# Shaping a minibinder against a DUF2622 protein

The target is a DUF2622 domain-containing protein from Erwiniaceae; the sequence shown may be one domain of it. Its binding site combines the largely hydrophobic face of a helix, the loop that follows it, and an acidic loop near the start of the chain.

Target sequence: MASFNISIELRGEDDAAADYRRLRSKMSEHGFRHSVSDKTGTHFRLPRDEYTWSGYATRHEVLDKVYLILVEFIPDPGVMVTEAAGRAWRGLKEIDLS

The binder is an 87-residue minibinder that meets this site with its first two helices.

Starting binder sequence: METRAELDRRLYRIYRRLWLVAFKILMRRAAETGDIAELVRNFQEMQRRQRRKYEEAKAGRIPDLEAAILDLLEAEFGGGEVERFLN

Here is the predicted structure of the unmutated complex.
């Protein structure tokens, strides 16, 4: 079981807010989260371009999956996948994922 | 008279629409092989070629972006397949 951060850059020149909303919906459909949780189970929203995923895969397999999600609706996305050894954050908004 | 911002958006919409044509063709072909890594490489290669035309059009070096990208698609996939997904 490995944990990953996925950083995404959408490079559209139309309605960026709509594109990032669609991204969030598409990523959620495929099991990617726009949040992190602490030891108590409290959830916090990630920055606009960040997602997480945990599972049995290499970072290359995660990258290919994310890229294929994106290219259906956005040409030329930027994607970077990092295997996370741990995370720390400050100032992220607490959210209710239920 | 079209502003710079209006031109950029119009060119982007052409680029994005014709990208969907390439997406549909490549996804259909990938269903025949099942090779995900090859599919990603093919998307990346077509993306590089179409992006180059898009950037050249934004710089004023290509007067008809739609025609330039259609030429790429037809050369790569054949006119019959491209026509299938344009309509």
């Amino acid at each position: 079981m490995a944990s990953f951060n996925i950083s995404i850059e959408l490079r559209g020149e139309d309605d960026a807010a709509a594109d990032y909303r669609r991204l969030r919906s598409k990523m959620s459909e495929h099991g990617f989260r726009h949040s992190v949780s602490d030891k108590t189970g409290t959830h916090f929203r990630l920055p606009r371009d960040e997602y997480t995923w945990s599972g049995y895969a290499t970072r290359h397999e995660v990258l290919d999956k994310v890229y294929l999600i994106l290219v259906e609706f956005i040409p030329d996305p930027g994607v970077m996948v990092t295997e996370a050894a741990g995370r720390a954050w400050r100032g992220l908004k607490e959210i209710d994922l239920s | 008279m079209e502003t710079r911002a209006e031109l950029d958006r119009r060119l982007y919409r052409i680029y994005r629409r014709l990208w969907l044509v390439a997406f549909k063709i490549l996804m259909r072909r990938a269903a025949e092989t099942g090779d995900i890594a090859e599919l990603v490489r093919n998307f990346q290669e077509m993306q590089r070629r179409q992006r180059r035309k898009y950037e050249e059009a934004k710089a004023g070096r290509i007067p008809d972006l739609e025609a330039a990208i259609l030429d790429l698609l037809e050369a790569e996939f054949g006119g019959g397949e491209v026509e299938r997904f344009l309509n």

All structures and binding outcomes here are predictions drawn from a modeled interface, not measurements. Each round makes one or more swaps in the parent sequence, meaning the best binder so far.

## Helix 1 and the target's loops and helix

Round 1 tests R13Y/R16Y, and the predicted bond with the target is far weaker than in the parent sequence. Binder R13 and R16 form salt bridges with target D14 and D19 respectively, and R16 hydrogen-bonds to the backbone of target F73. The variant cannot be placed reliably. Losing positive charge beside an acidic surface is a likely cause.

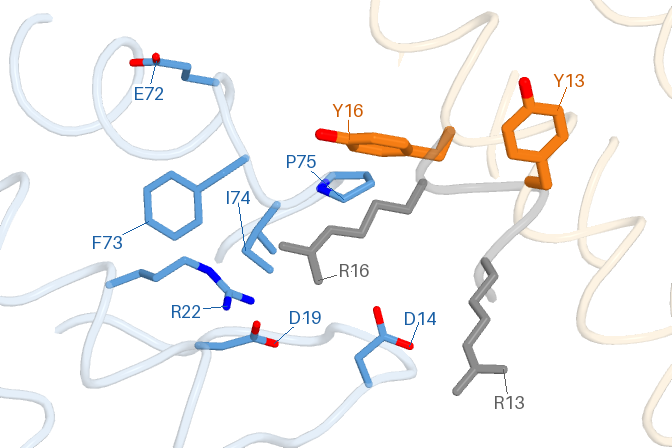
R13Y/R16Y, with old side chains in gray, new ones in orange, and target residues including D14, D19 and F73 in blue. Throughout, dashed lines are the polar contacts of just the one model drawn; the discussion ignores those that don't recur across predictions.

Introduced in round 2, F23E/Y54N is a large setback for predicted binding. Binder F23 rests on target V71 and E72, while binder Y54 only grazes target E13. The variant has no dependable binding geometry. Glutamate may be repelled by target E72, though either swap could contribute.

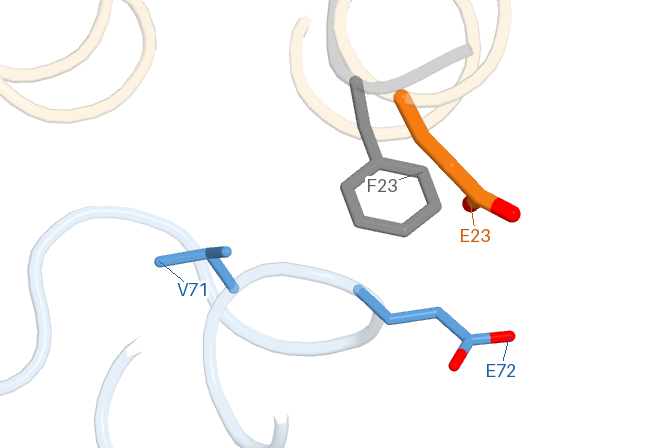
F23E beside target V71 and E72, with the variant laid onto the parent's pose.

In round 3, F23I seems to enhance predicted affinity. Isoleucine keeps the contact with target V71 and gives up E72, while binder Y12 gains target P75. A smaller hydrophobic side chain may let the helix settle more comfortably. F23I is carried forward.

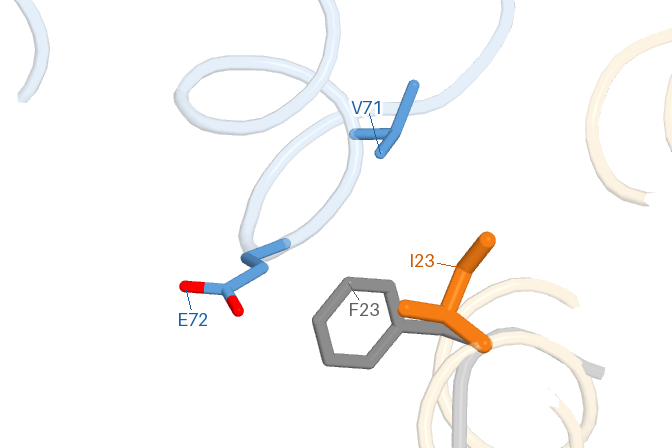
F23I beside target V71 and E72.

With Y12I in place in round 4, the target is predicted to be engaged far worse than by the parent sequence. The tyrosine spans two target loops, touching G12, E13, D14 and P75. Isoleucine leaves the binder's placement uncertain, probably because it lacks the ring's reach and flat surface.

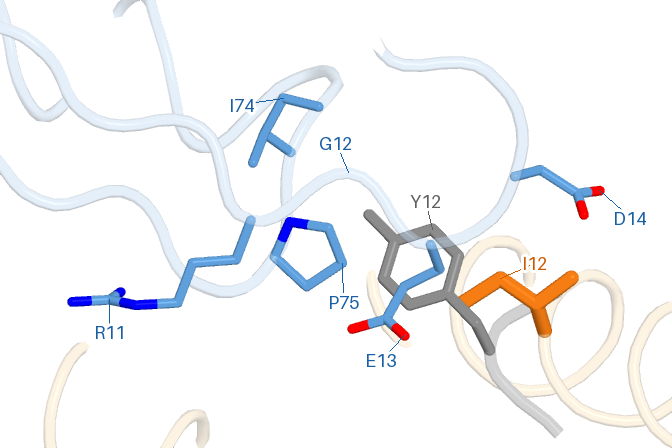
Y12I among target G12, E13, D14 and P75.

In the R13Y/L20E variant of round 5, the modeled bond is far weaker than in the parent sequence. Binder R13 pairs with target D14, and binder L20 lies against target F73. No convincing complex emerges after the swaps. Both make the binder more negative, which plausibly suits this acidic site poorly.

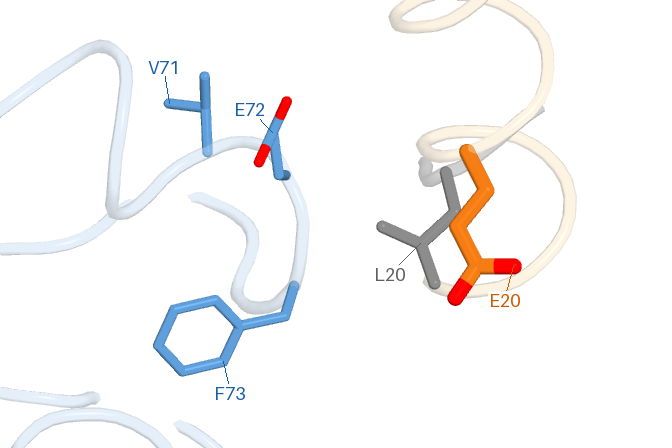
L20E near target V71, E72 and F73.

## Around the target's Y67 helix and P75 loop

Introduced in round 6, Q44V/Q47M is a major setback for computed binding. Binder Q44 leans on target Y67, and binder Q47 hydrogen-bonds to target Y67 and D76. The variant's contacts are unresolved, but neither new side chain has glutamine's amide, so lost polar interactions may be responsible.

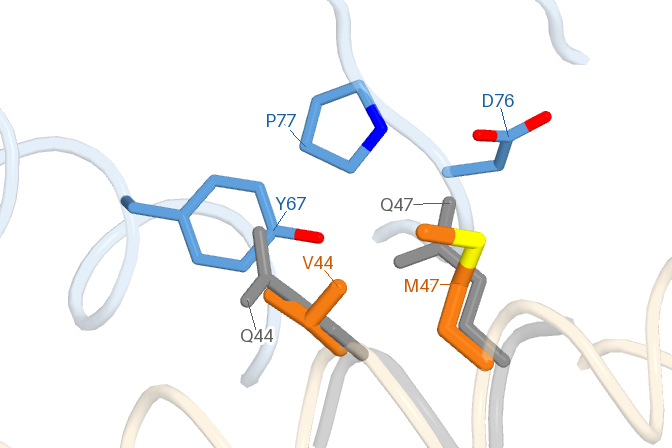
Q44V/Q47M near target Y67, D76 and P77.

In round 7, Y15T/W19Y seems to diminish predicted affinity sharply. Both original rings touch target P75, and binder W19 also covers target V71 and hydrogen-bonds to the target backbone at V71 and I74. The smaller replacements yield no trustworthy pose, suggesting that they cannot reproduce this fit.

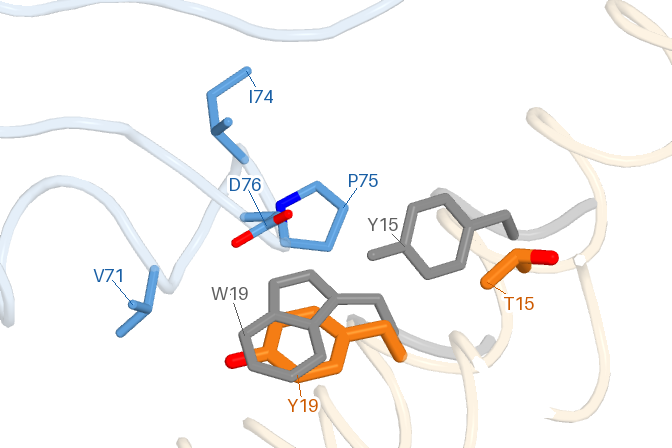
Y15T/W19Y around target V71, I74 and P75.

With L20I/V40I in place in round 8, the target is predicted to be engaged better than by the parent sequence. Binder I40 keeps target Y67 and L68 and adds D64, while position 20 leaves target F73 and just brushes E72. Binder R16 gains a salt bridge to target D14 but loses its backbone hydrogen bond, and binder L39 loses target L68. The extra carbon at 40 may help, although its effect is not isolated. Both swaps are kept.

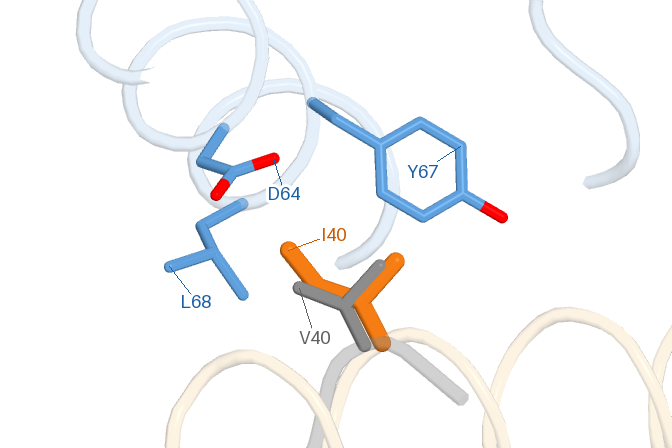
V40I against target D64, Y67 and L68.

In the Y15H variant of round 9, the predicted bond is about as strong as in the parent sequence. Histidine sits on target P75 as tyrosine does, so a smaller ring appears sufficient. Hydrogen bonds shift elsewhere with no clear net effect, and Y15 stays.

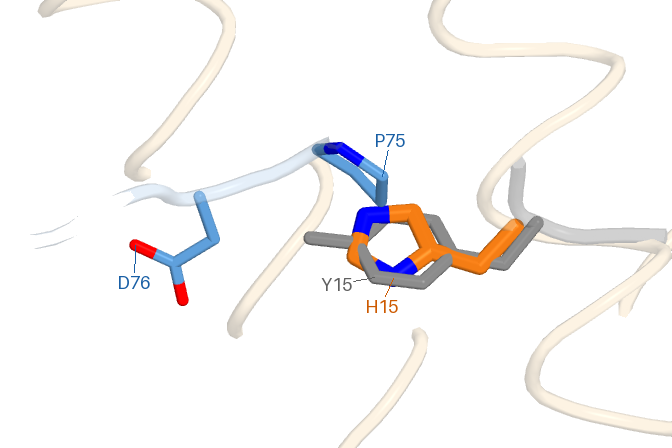
Y15H beside target P75 and D76.

Introduced in round 10, R9M/F43P is a severe setback for modeled binding. Binder R9 touches target D14, and binder F43 covers target Y67, L68 and V71. The variant finds no reliable placement. Proline probably distorts helix 2, and the lost charge may add to the cost.

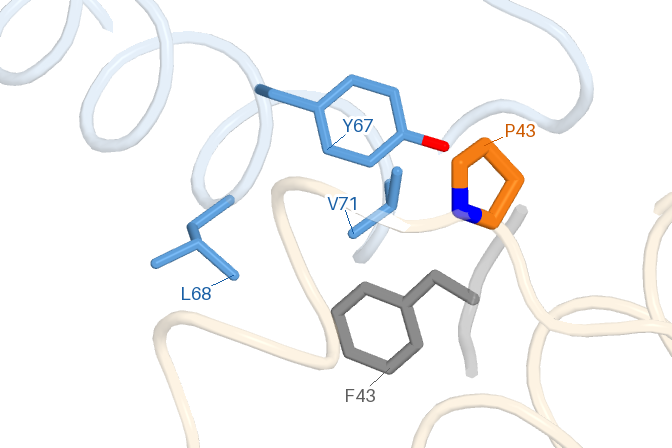
F43P near target Y67, L68 and V71, with the variant laid onto the parent's pose.

In round 11, Q44A seems to diminish predicted affinity. Glutamine lies against target Y67, whereas alanine hardly reaches it. The methyl group is probably too short to support that ring.

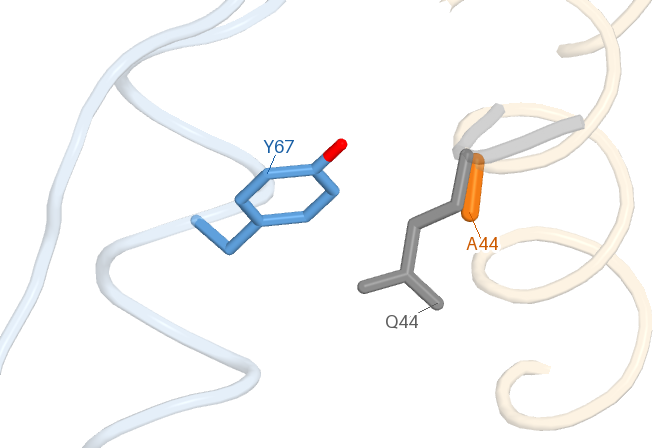
Q44A beside target Y67.

With R16K/M27F in place in round 12, the target is expected to be engaged about as well as by the parent sequence. Lysine keeps target P75 but lacks arginine's salt bridges to D14 and D19. Phenylalanine adds target L68 to methionine's contact with E72. The effects may cancel, or both may be small; neither swap is kept.

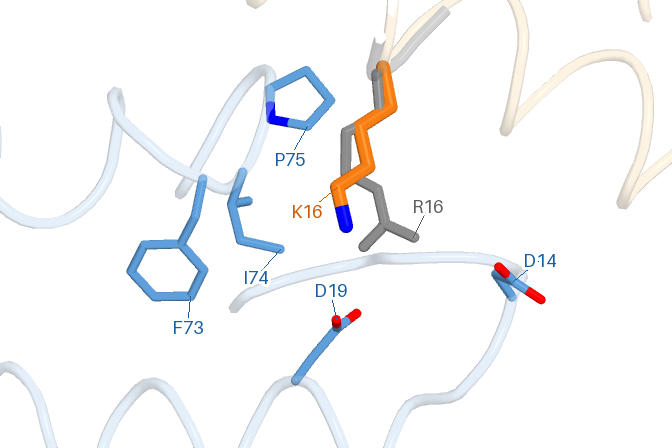
R16K near target D14, D19 and P75.

In the Y15W variant of round 13, the computed bond is weaker than in the parent sequence. Tryptophan keeps target P75 and extends to D76, while binder Q47 loses its hydrogen bond to that aspartate's backbone. Rounds 9 and 12 lose the same hydrogen bond harmlessly, so crowding by the larger ring is a likelier explanation.

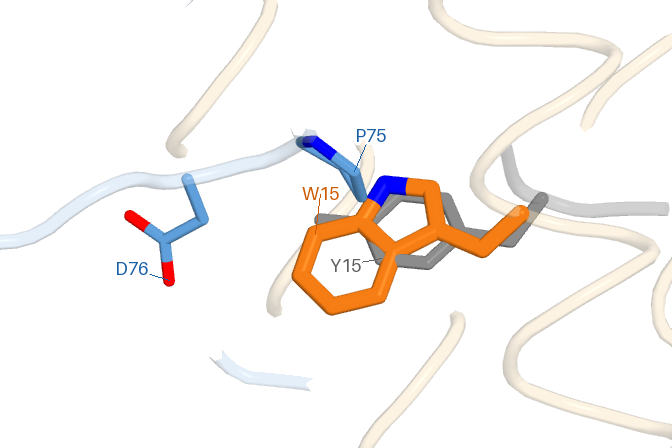
Y15W beside target P75 and D76.

Introduced in round 14, R51P is a large setback for predicted binding. The arginine forms a salt bridge with target D76, and the variant gives no credible complex. Proline removes both the charge and a helical backbone hydrogen bond, and either loss could matter.

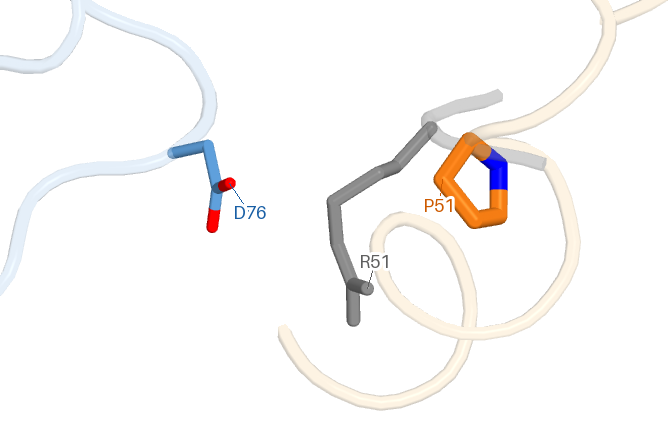
R51P beside target D76.

## The acidic loop and the V71 patch

In round 15, D8R/F43V seems to enhance predicted affinity greatly. Binder D8 sits near the like-charged target E13, whereas R8 forms a salt bridge with it. Valine keeps target Y67 and V71 but releases L68, which binder M27 and L39 now touch. Binder Y54 also settles against target E13. Charge reversal and repacking may both contribute, and both swaps are carried forward.

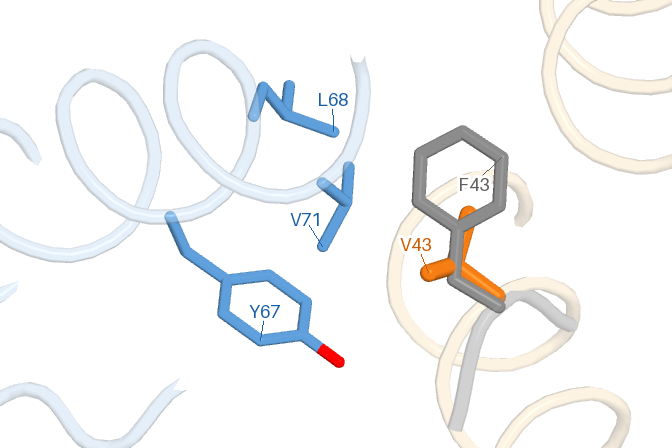
F43V near target Y67, L68 and V71.

With R16K/V43I in place in round 16, the target is modeled as engaged about as well as by the parent sequence. Lysine keeps target D19 and P75 and gains a salt bridge to D14, as binder R13 loses its own. Isoleucine touches target Y67 and V71 just as valine does. These conservative swaps appear to preserve the chemistry, and the parent sequence stands.

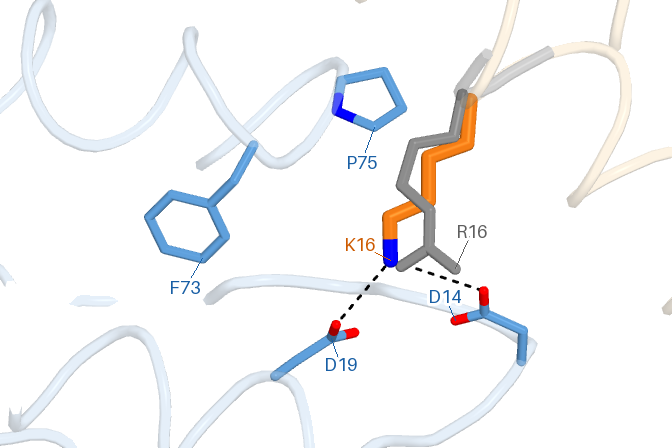
R16K among target D14, D19, F73 and P75.

In the R9Y/I23V variant of round 17, the predicted bond is about as strong as in the parent sequence. Tyrosine still touches target D14 but without arginine's salt bridge. Valine retains target V71 and E72, and binder I20 gains target F73. The charge at position 9 looks dispensable in this setting, but neither swap is kept.

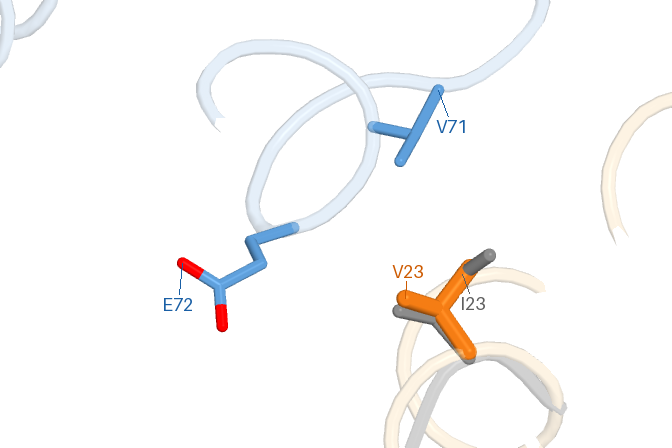
I23V beside target V71 and E72.

## The whole interface

The best design comes from round 15 and carries D8R/L20I/F23I/V40I/F43V. It is predicted to bind far better than the starting sequence, with a confidently modeled interface.

Final binder sequence: METRAELRRRLYRIYRRLWIVAIKILMRRAAETGDIAELIRNVQEMQRRQRRKYEEAKAGRIPDLEAAILDLLEAEFGGGEVERFLN

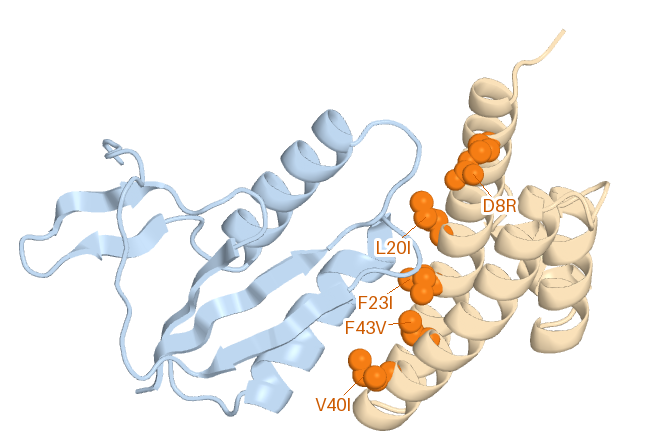
The final complex, with the target in pale blue, the binder in pale orange, and side chains that differ from the start as orange spheres.

The predictions favor positive charge facing the target's acids: binder R8 and K58 at target E13, binder R13 at target D14, and binder R51 at target D76. Position 16, near target D19, appears to accept arginine or lysine.

Around target P75, they favor rings on the binder: Y12, W19, and tyrosine or histidine at 15. Along the target helix, they favor aliphatic side chains, with isoleucine at binder position 40 and isoleucine or valine at 23 and 43. Binder Q44 supplies reach to target Y67, and binder Q47 supplies hydrogen bonds to target Y67 and D76.

The predictions argue against isoleucine at 12, tryptophan at 15 and alanine at 44. With less certainty about cause, they also discourage glutamate at 20 or 23, removing the charges at 13 and 16 together, and proline within helix 2.